# Fitting a minibinder to a YtzH-like protein

Oily side chains favor burial, while charged ones pay a price for leaving water unless they find a partner. The site on this target, a YtzH-like protein from Sporolactobacillaceae, set the two kinds side by side on helices flanked by loops, so a binder had to accommodate both. The structures and binding effects described here may be plausible, but all were computed and none was measured.

Target sequence: MSLTANDRLNLIKDILRTHHLDGAASSSEYQQLYRTAQTLINDSNEQVTNANETLQAISDYSAKGMSLSGYDDHITENKDNLNSWLQTLNHNHPSKGWFAQRL

Starting minibinder, 76 residues: DEFSVEEAVEIIKSLLERARAAFPGDPRARKLIDAIVKKVAAAEEVYRRGAGGGKDPDLRRSFRSAKLYVLEIIDQ

The two are predicted to dock like this:
Amino acid sequence: MSLTANDRLNLIKDILRTHHLDGAASSSEYQQLYRTAQTLINDSNEQVTNANETLQAISDYSAKGMSLSGYDDHITENKDNLNSWLQTLNHNHPSKGWFAQRL
Amino acid sequence: DEFSVEEAVEIIKSLLERARAAFPGDPRARKLIDAIVKKVAAAEEVYRRGAGGGKDPDLRRSFRSAKLYVLEIIDQ
């Protein structure tokens, strides 16, 4: 029982949103993000082929993050990248947002 | 950037069922899943008691954290 490609893309989006919106990260989030991005890159499934450059950039961002002891500067430096990556992933693989607000 | 507590709970419950199916009869996984179920229920109660709770960043972080943790269990 493993995660689907869609599950993995949604996981990446959720972590990136955490970094972008809340300005907070953890080492485990970077490890999870790196592993998940690499799995998608190495798995030649059709669902992610148009996003490989973005997935590679996210993988590089995650690898750097894993090497740090503090994440605030890394998040700030990549603030525009985080937004751009989310836009690309949403365009290529749209998801219904659980961020739709009610009450 | 809208957050839906109802949708988040539905997604997390679905992921919890997948986690149960991935590790049937595993007492460690069951204990972790039960802890997440309790945390989600507590966060839901906070949401329903607070008139503007859906915009509370701490509440959003709680549901997001629960989702990420369940996904980590499934991906073991």
């Amino acid at each position: 029982m493993s995660l689907t490609a869609n599950d993995r893309l949604n996981l990446i989006k959720d972590i990136l949103r955490t970094h972008h919106l809340d300005g907070a990260a953890s080492s485990s989030e970077y490890q999870q993000l790196y592993r998940t991005a690499q799995t998608l890159i190495n798995d030649s499934n059709e669902q992610v082929t148009n996003a490989n450059e973005t997935l590679q950039a996210i993988s590089d961002y995650s690898a750097k993050g894993m090497s740090l002891s503090g994440y605030d500067d890394h998040i700030t430096e990549n603030k525009d990248n985080l937004n751009s990556w989310l836009q690309t992933l949403n365009h290529n693989h749209p998801s219904k947002g659980w961020f739709a607000q009610r009450l | 950037d809208e957050f839906s507590v109802e949708e988040a709970v539905e997604i997390i419950k679905s992921l919890l069922e997948r986690a149960r199916a991935a590790f049937p009869g595993d007492p460690r996984a069951r204990k972790l899943i039960d802890a997440i179920v309790k945390k989600v229920a507590a966060a839901e109660e906070v949401y329903r008691r607070g008139a503007g709770g859906g915009k509370d960043p701490d509440l959003r972080r709680s549901f997001r954290s629960a989702k990420l943790y369940v996904l980590e269990i499934i991906d073991q």

In the starting model, the binder's third helix made most of the contacts. Its R60, R61 and R64 formed salt bridges with target D22, its K67 paired with target D14, and its D75 with target R8 and R35. Binder L68, L71 and I74 lay against target I15, L11 and L3, respectively. The binder's opening loop and first helix met the target's tail around W98, and binder R18 paired with target D7.

Each variant was compared with the reference, the best design up to that point, beginning with this one. All replacements were made in the binder.

## K67H

K67H was predicted to bind more weakly than the reference. The lysine had paired with target D14 and rested against target W98. Histidine is shorter and usually neutral, so it may have been unable to maintain that arrangement. The variant could not be placed reliably on the target, leaving its contacts unknown, and was dropped.

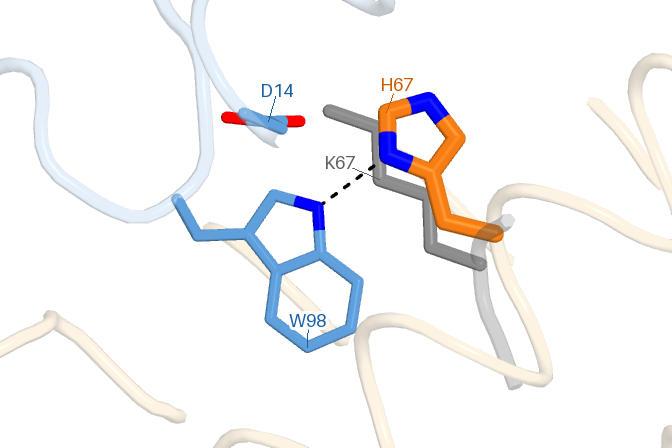
K67H with target D14 and W98; in the close-ups, the old side chain is gray, the new one orange and the target's residues blue. Only one of the repeated predictions is pictured each time, with dashes for its possible hydrogen bonds; the discussion ignores those that don't recur across predictions.

## F3M/A8W

F3M/A8W was expected to hurt binding. Binder F3 had lain against target W98 and F99, and binder A8 against the same tryptophan. Losing one aromatic ring or crowding in a larger one could have disturbed this cluster, but no dependable model emerged to show which. Neither replacement was kept.

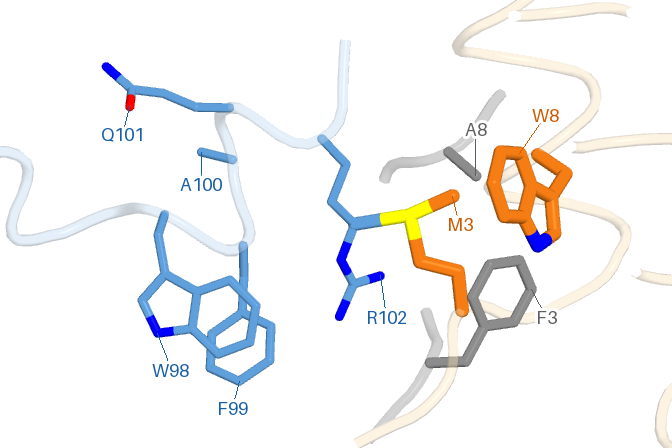
F3M/A8W beside the target segment from W98 to R102.

## S4Y/L68H

For S4Y/L68H, the prediction was weaker binding. Binder S4 had only grazed target W98 and Q101, whereas binder L68 had made a hydrophobic contact with target I15. A polar histidine may have suited that contact poorly, although the added tyrosine could also have been responsible. The binding arrangement was uncertain, and the reference stood.

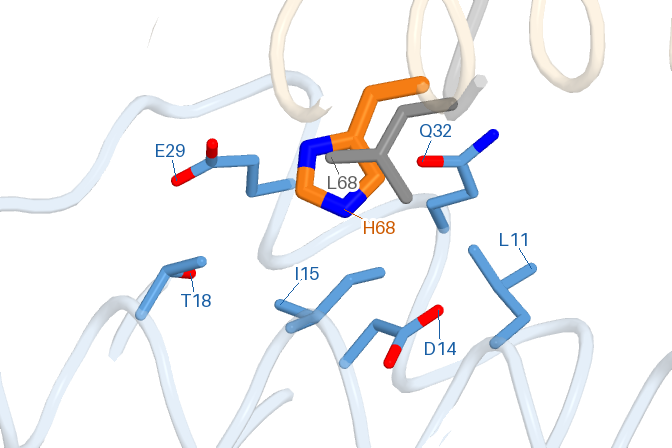
L68H among target residues including L11, I15 and Q32.

## F63G/K67R

F63G/K67R was predicted to bind more weakly. Arginine preserved the charge that binder K67 had offered target D14, but in a broader group. Binder F63 had scarcely reached target W98, yet glycine there could have loosened the third helix. With no trustworthy placement to separate these possibilities, both replacements were discarded.

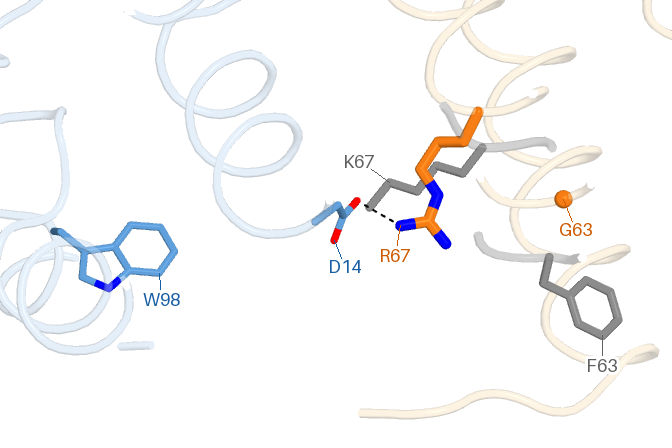
F63G/K67R with target D14 and W98.

## E2Q/Y47L

Binding was expected to suffer with E2Q/Y47L. Binder E2 had lain against target A100 and Q101, with a backbone hydrogen bond to the former that glutamine could in principle also make. Binder Y47, in the second helix, had no consistent contact with the target. The old contacts offered little explanation and the new ones were unresolved, so the cause stayed open and the reference unchanged.

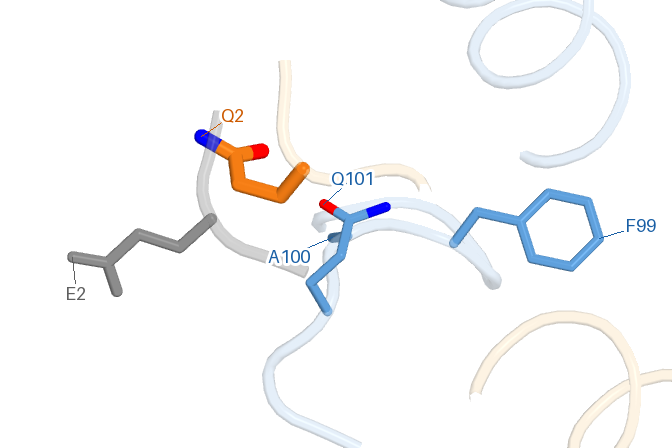
E2Q near target F99, A100 and Q101.

## L68D/E72V

L68D/E72V was predicted to weaken binding. Aspartate put a charge where binder L68 had met hydrophobic target I15, a potentially costly exchange. Valine, which is less suited to helices, replaced a glutamate that only brushed target Q32 and R35. Either could have contributed, and the complex was too uncertain to inspect. The pair was set aside.

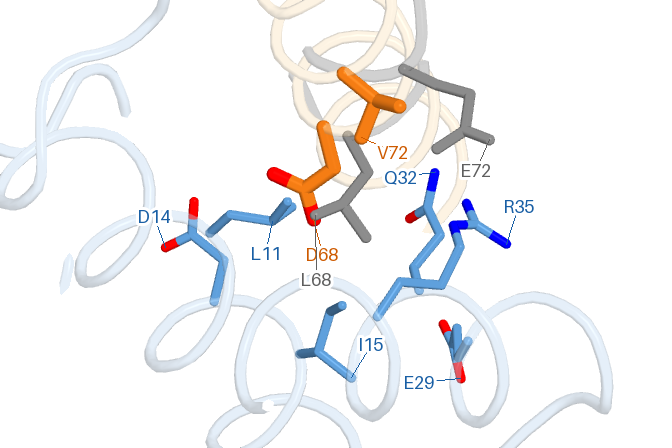
L68D/E72V with target residues including I15, Q32 and R35.

## R61N/R64S

The R61N/R64S variant was predicted to bind more weakly. Both binder arginines had formed salt bridges with target D22, and R64 had also hydrogen-bonded to target T18. Short, neutral side chains probably lacked the reach and charge for this acidic patch, though no reliable structure was available to confirm that. The arginines stayed.

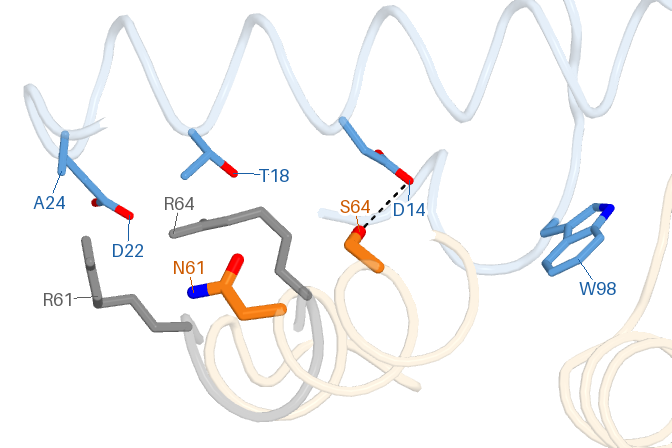
R61N/R64S near target T18, D22 and A24.

## E2D

E2D was expected to leave binding about the same. The shorter aspartate merely skimmed target W98, giving up the glutamate's contacts with target A100 and Q101. Elsewhere, binder D1 met target L21 and binder L15 met target L103, while binder R61 lost its salt bridge to target D22. These gains and losses may have balanced, and the replacement was not adopted.

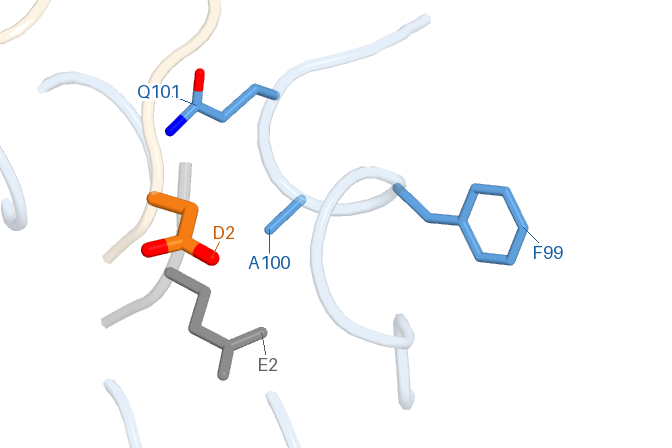
E2D beside target F99, A100 and Q101.

## R61A

R61A was predicted to hurt binding and was rejected. Alanine removed both the packing and the charge that the arginine had presented to target D22, and no clear binding arrangement remained. The salt bridge alone was an incomplete explanation, since E2D had lost it without a predicted penalty. The arginine's broader attraction to the acidic surface may have mattered.

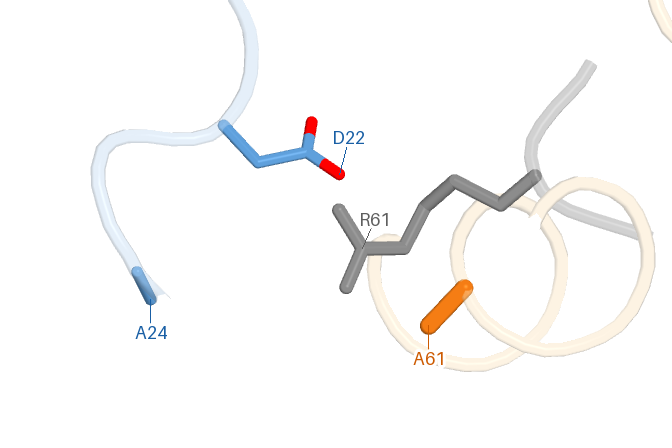
R61A with target D22 and A24.

## K67H/L71F

K67H/L71F was predicted to bind much more tightly and became the reference. Binder L71 had contacted target L11, whereas the larger phenylalanine spread across target L3, R8, L11 and Q32. Binder H67 exchanged the lysine's salt bridge for a hydrogen bond to target D14 and nestled against target N10, L11 and D14.

The binder also shifted on the target. Binder I11 gained contact with target N10, binder R60 with target L21, and binder R64 with target E29. Binder R61 and R64 lost their salt bridges to target D22, and binder L68 left target I15.

Because K67H alone had been unfavorable, its value evidently depended on context. The phenylalanine may have encouraged a placement in which the shorter histidine fitted. L71F was never tried alone, however, so the credit belonged to the pair.

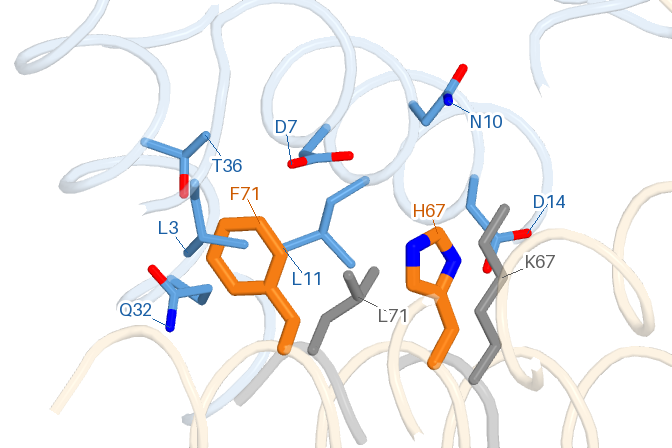
K67H/L71F among target residues including L3, N10, L11, D14 and Q32.

## E72Q

E72Q was expected to help binding and was carried forward. The glutamate had made only glancing contact with target Q32, but the glutamine formed a hydrogen bond with it. An amide can both donate and accept hydrogen bonds without carrying a charge, which plausibly suited this neutral partner. The predicted gain came even though binder L68 lost a contact with target L11.

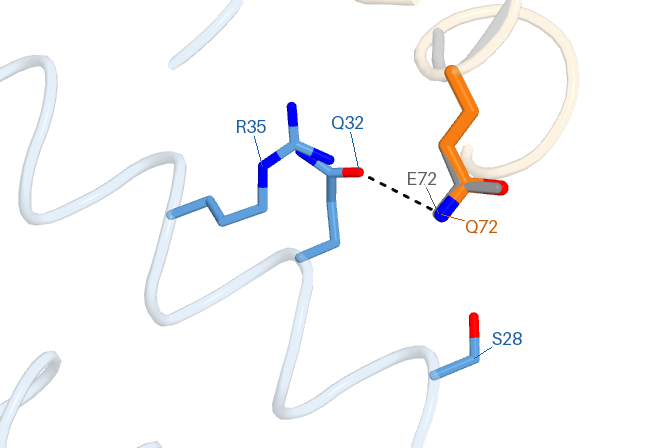
E72Q with target S28, Q32 and R35.

## F3Y

Tighter binding was predicted for F3Y, which became the new reference. By this stage, binder F3 sat away from its original aromatic partners and only grazed target D14 and R17. Tyrosine settled against target R17, and binder R60 gained contact with target T18. A ring with a polar hydroxyl may have suited these charged surroundings better, although no hydrogen bond from it was identified.

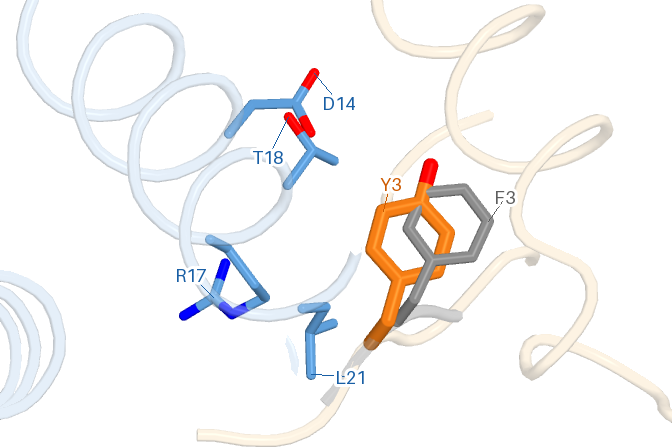
F3Y near target D14, R17, T18 and L21.

## R18Y/R60K

R18Y/R60K was predicted to bind far more weakly. Binder R18 had paired with target D7 and hydrogen-bonded to the backbone of target S2. Binder R60 had paired with target D22 while lying along target T18 and L21. Tyrosine removed the first charge, and lysine kept the second but lost arginine's flat, hydrogen-bonding tip. Either loss could have mattered; the variant had no credible placement and was dropped.

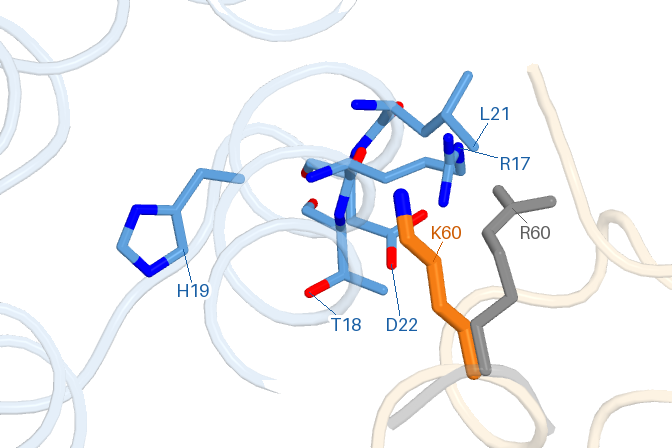
R60K, with the variant laid onto the earlier design's pose, near target T18, L21 and D22.

## F63H

F63H was expected to hurt binding severely. The phenylalanine had hardly touched target D14, the histidine made no lasting target contact, and binder R60 lost its contact with target T18. These small changes did not explain so large an effect. Binder F63, which was retained, may have supported the binder's own packing or positioned its neighbors.

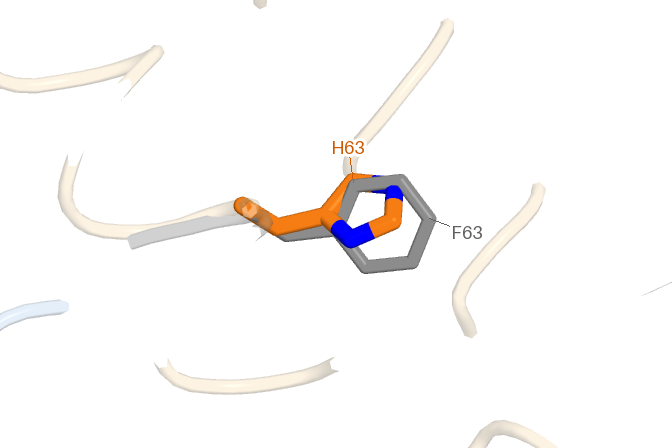
F63H, with no target residue close enough to be drawn.

## R60S/F71M

Much weaker binding was predicted for R60S/F71M. Serine could not reproduce binder R60's salt bridge to target D22 or its reach across target T18 and L21. Methionine remained hydrophobic but lacked the rigid face that binder F71 had presented to target L3, R8, L11 and Q32. The model was too uncertain to apportion the loss, and both reference residues stayed.

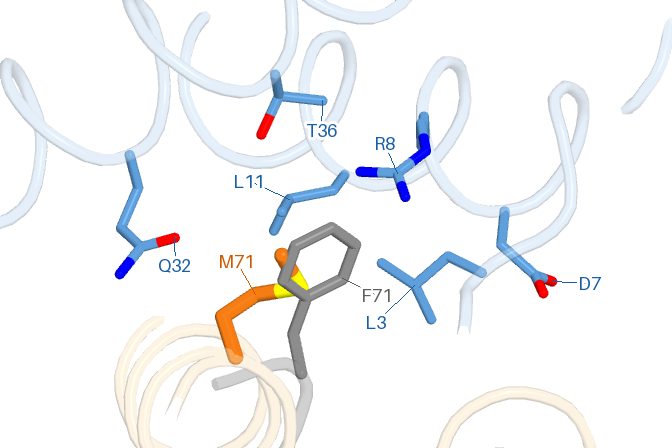
F71M among target residues including L3, R8, L11 and Q32.

## A22Q

A22Q made little difference to predicted binding. The alanine, in the binder's first helix, had rested against target M1, which the longer glutamine barely reached. This contact with the very end of the target chain probably contributed little, and the reference kept its alanine.

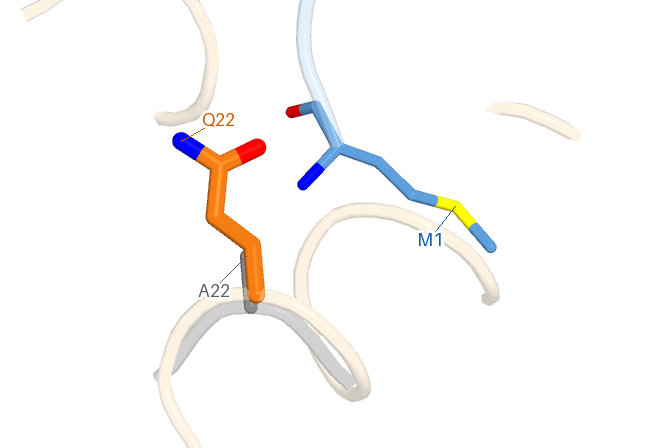
A22Q beside target M1.

## E7V/F63W

E7V/F63W was predicted to bind much more weakly and was discarded. Binder E7 had brushed target W98 and F99, and valine instead brushed target S95. Tryptophan at binder position 63 made no persistent target contact. Binder D75 gained a salt bridge to target R35, while binder R60 again lost contact with target T18. The echo of F63H suggested a structural role for the phenylalanine, but the contacts did not account for the size of the loss, and valine may have contributed.

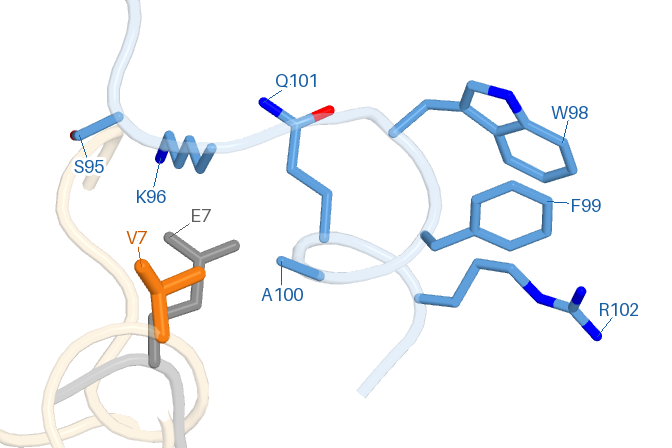
E7V near target residues including S95, W98 and F99.

## L68I/F71N

L68I/F71N was expected to impair binding greatly. Binder L68 now lay against target Q32, and isoleucine's branching near the backbone could have altered that fit. Small, polar asparagine was probably a poor substitute for binder F71 against target L3 and L11. Neither effect was isolated, no convincing complex was obtained, and the reference remained.

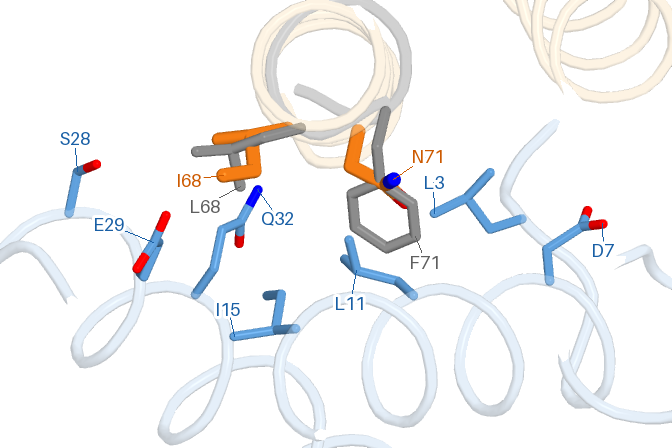
L68I/F71N with target residues including L3, L11 and Q32.

## E10G

With E10G, predicted binding was essentially unchanged. Neither the glutamate nor the glycine held a regular contact with the target. Glycine can destabilize a helix, but no such cost was apparent at this point in the binder's first helix. The replacement was not kept.

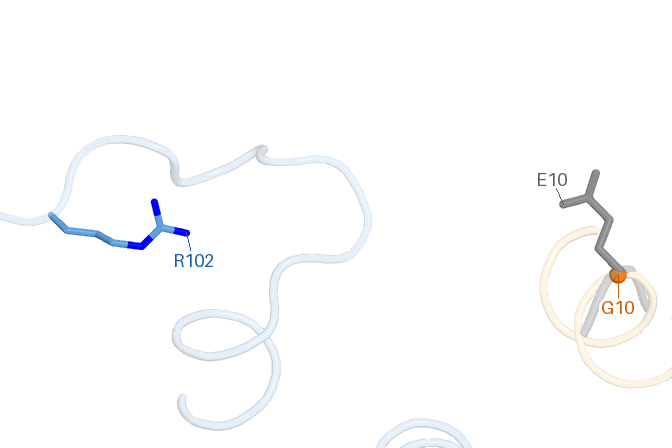
E10G with target R102.

## The resulting design

The best design combined F3Y/K67H/L71F/E72Q. It was predicted to bind far more tightly than the starting minibinder, and its interface was modelled with confidence.

Final sequence: DEYSVEEAVEIIKSLLERARAAFPGDPRARKLIDAIVKKVAAAEEVYRRGAGGGKDPDLRRSFRSAHLYVFQIIDQ

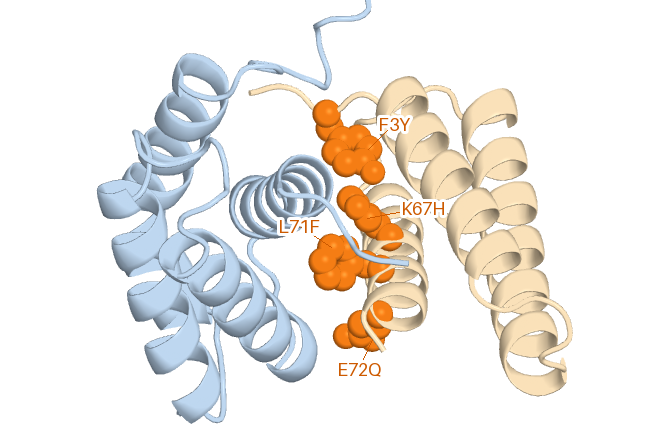
The whole final complex, with the target pale blue, the binder pale orange and the side chains that differ from the start shown as orange spheres.

## What this target asked of a binder

The predictions favored an interface carried mainly by the binder's third helix. At its core, a broad hydrophobic ring at binder position 71 covered target L3 and L11, paired with a histidine at binder position 67 that hydrogen-bonded to target D14. Beside them, a neutral amide at binder position 72 suited target Q32, and tyrosine at binder position 3 suited target R17. Binder L68, I74 and I11 supplied further packing against target Q32, L3 and W98, respectively.

Around this core, the models placed complementary charges: binder R18 with target D7, binder R60 with target D22, binder R64 with target E29, and binder D75 with target R8. Support for keeping the arginines at 18, 60 and 64 came from paired replacements, so their individual contributions remained uncertain.

The predictions argued against shortening or neutralizing those arginines, putting polar side chains at binder position 68, or giving up the ring at binder position 71, although these too were tested only in pairs. They also disfavored histidine at binder position 67 without its phenylalanine partner, and alanine at binder position 61 in the starting design. Binder positions 10 and 22 tolerated the replacements tried, but every variant that replaced binder F63 was predicted to bind more weakly, so scant contact with the target did not make a residue safe to change.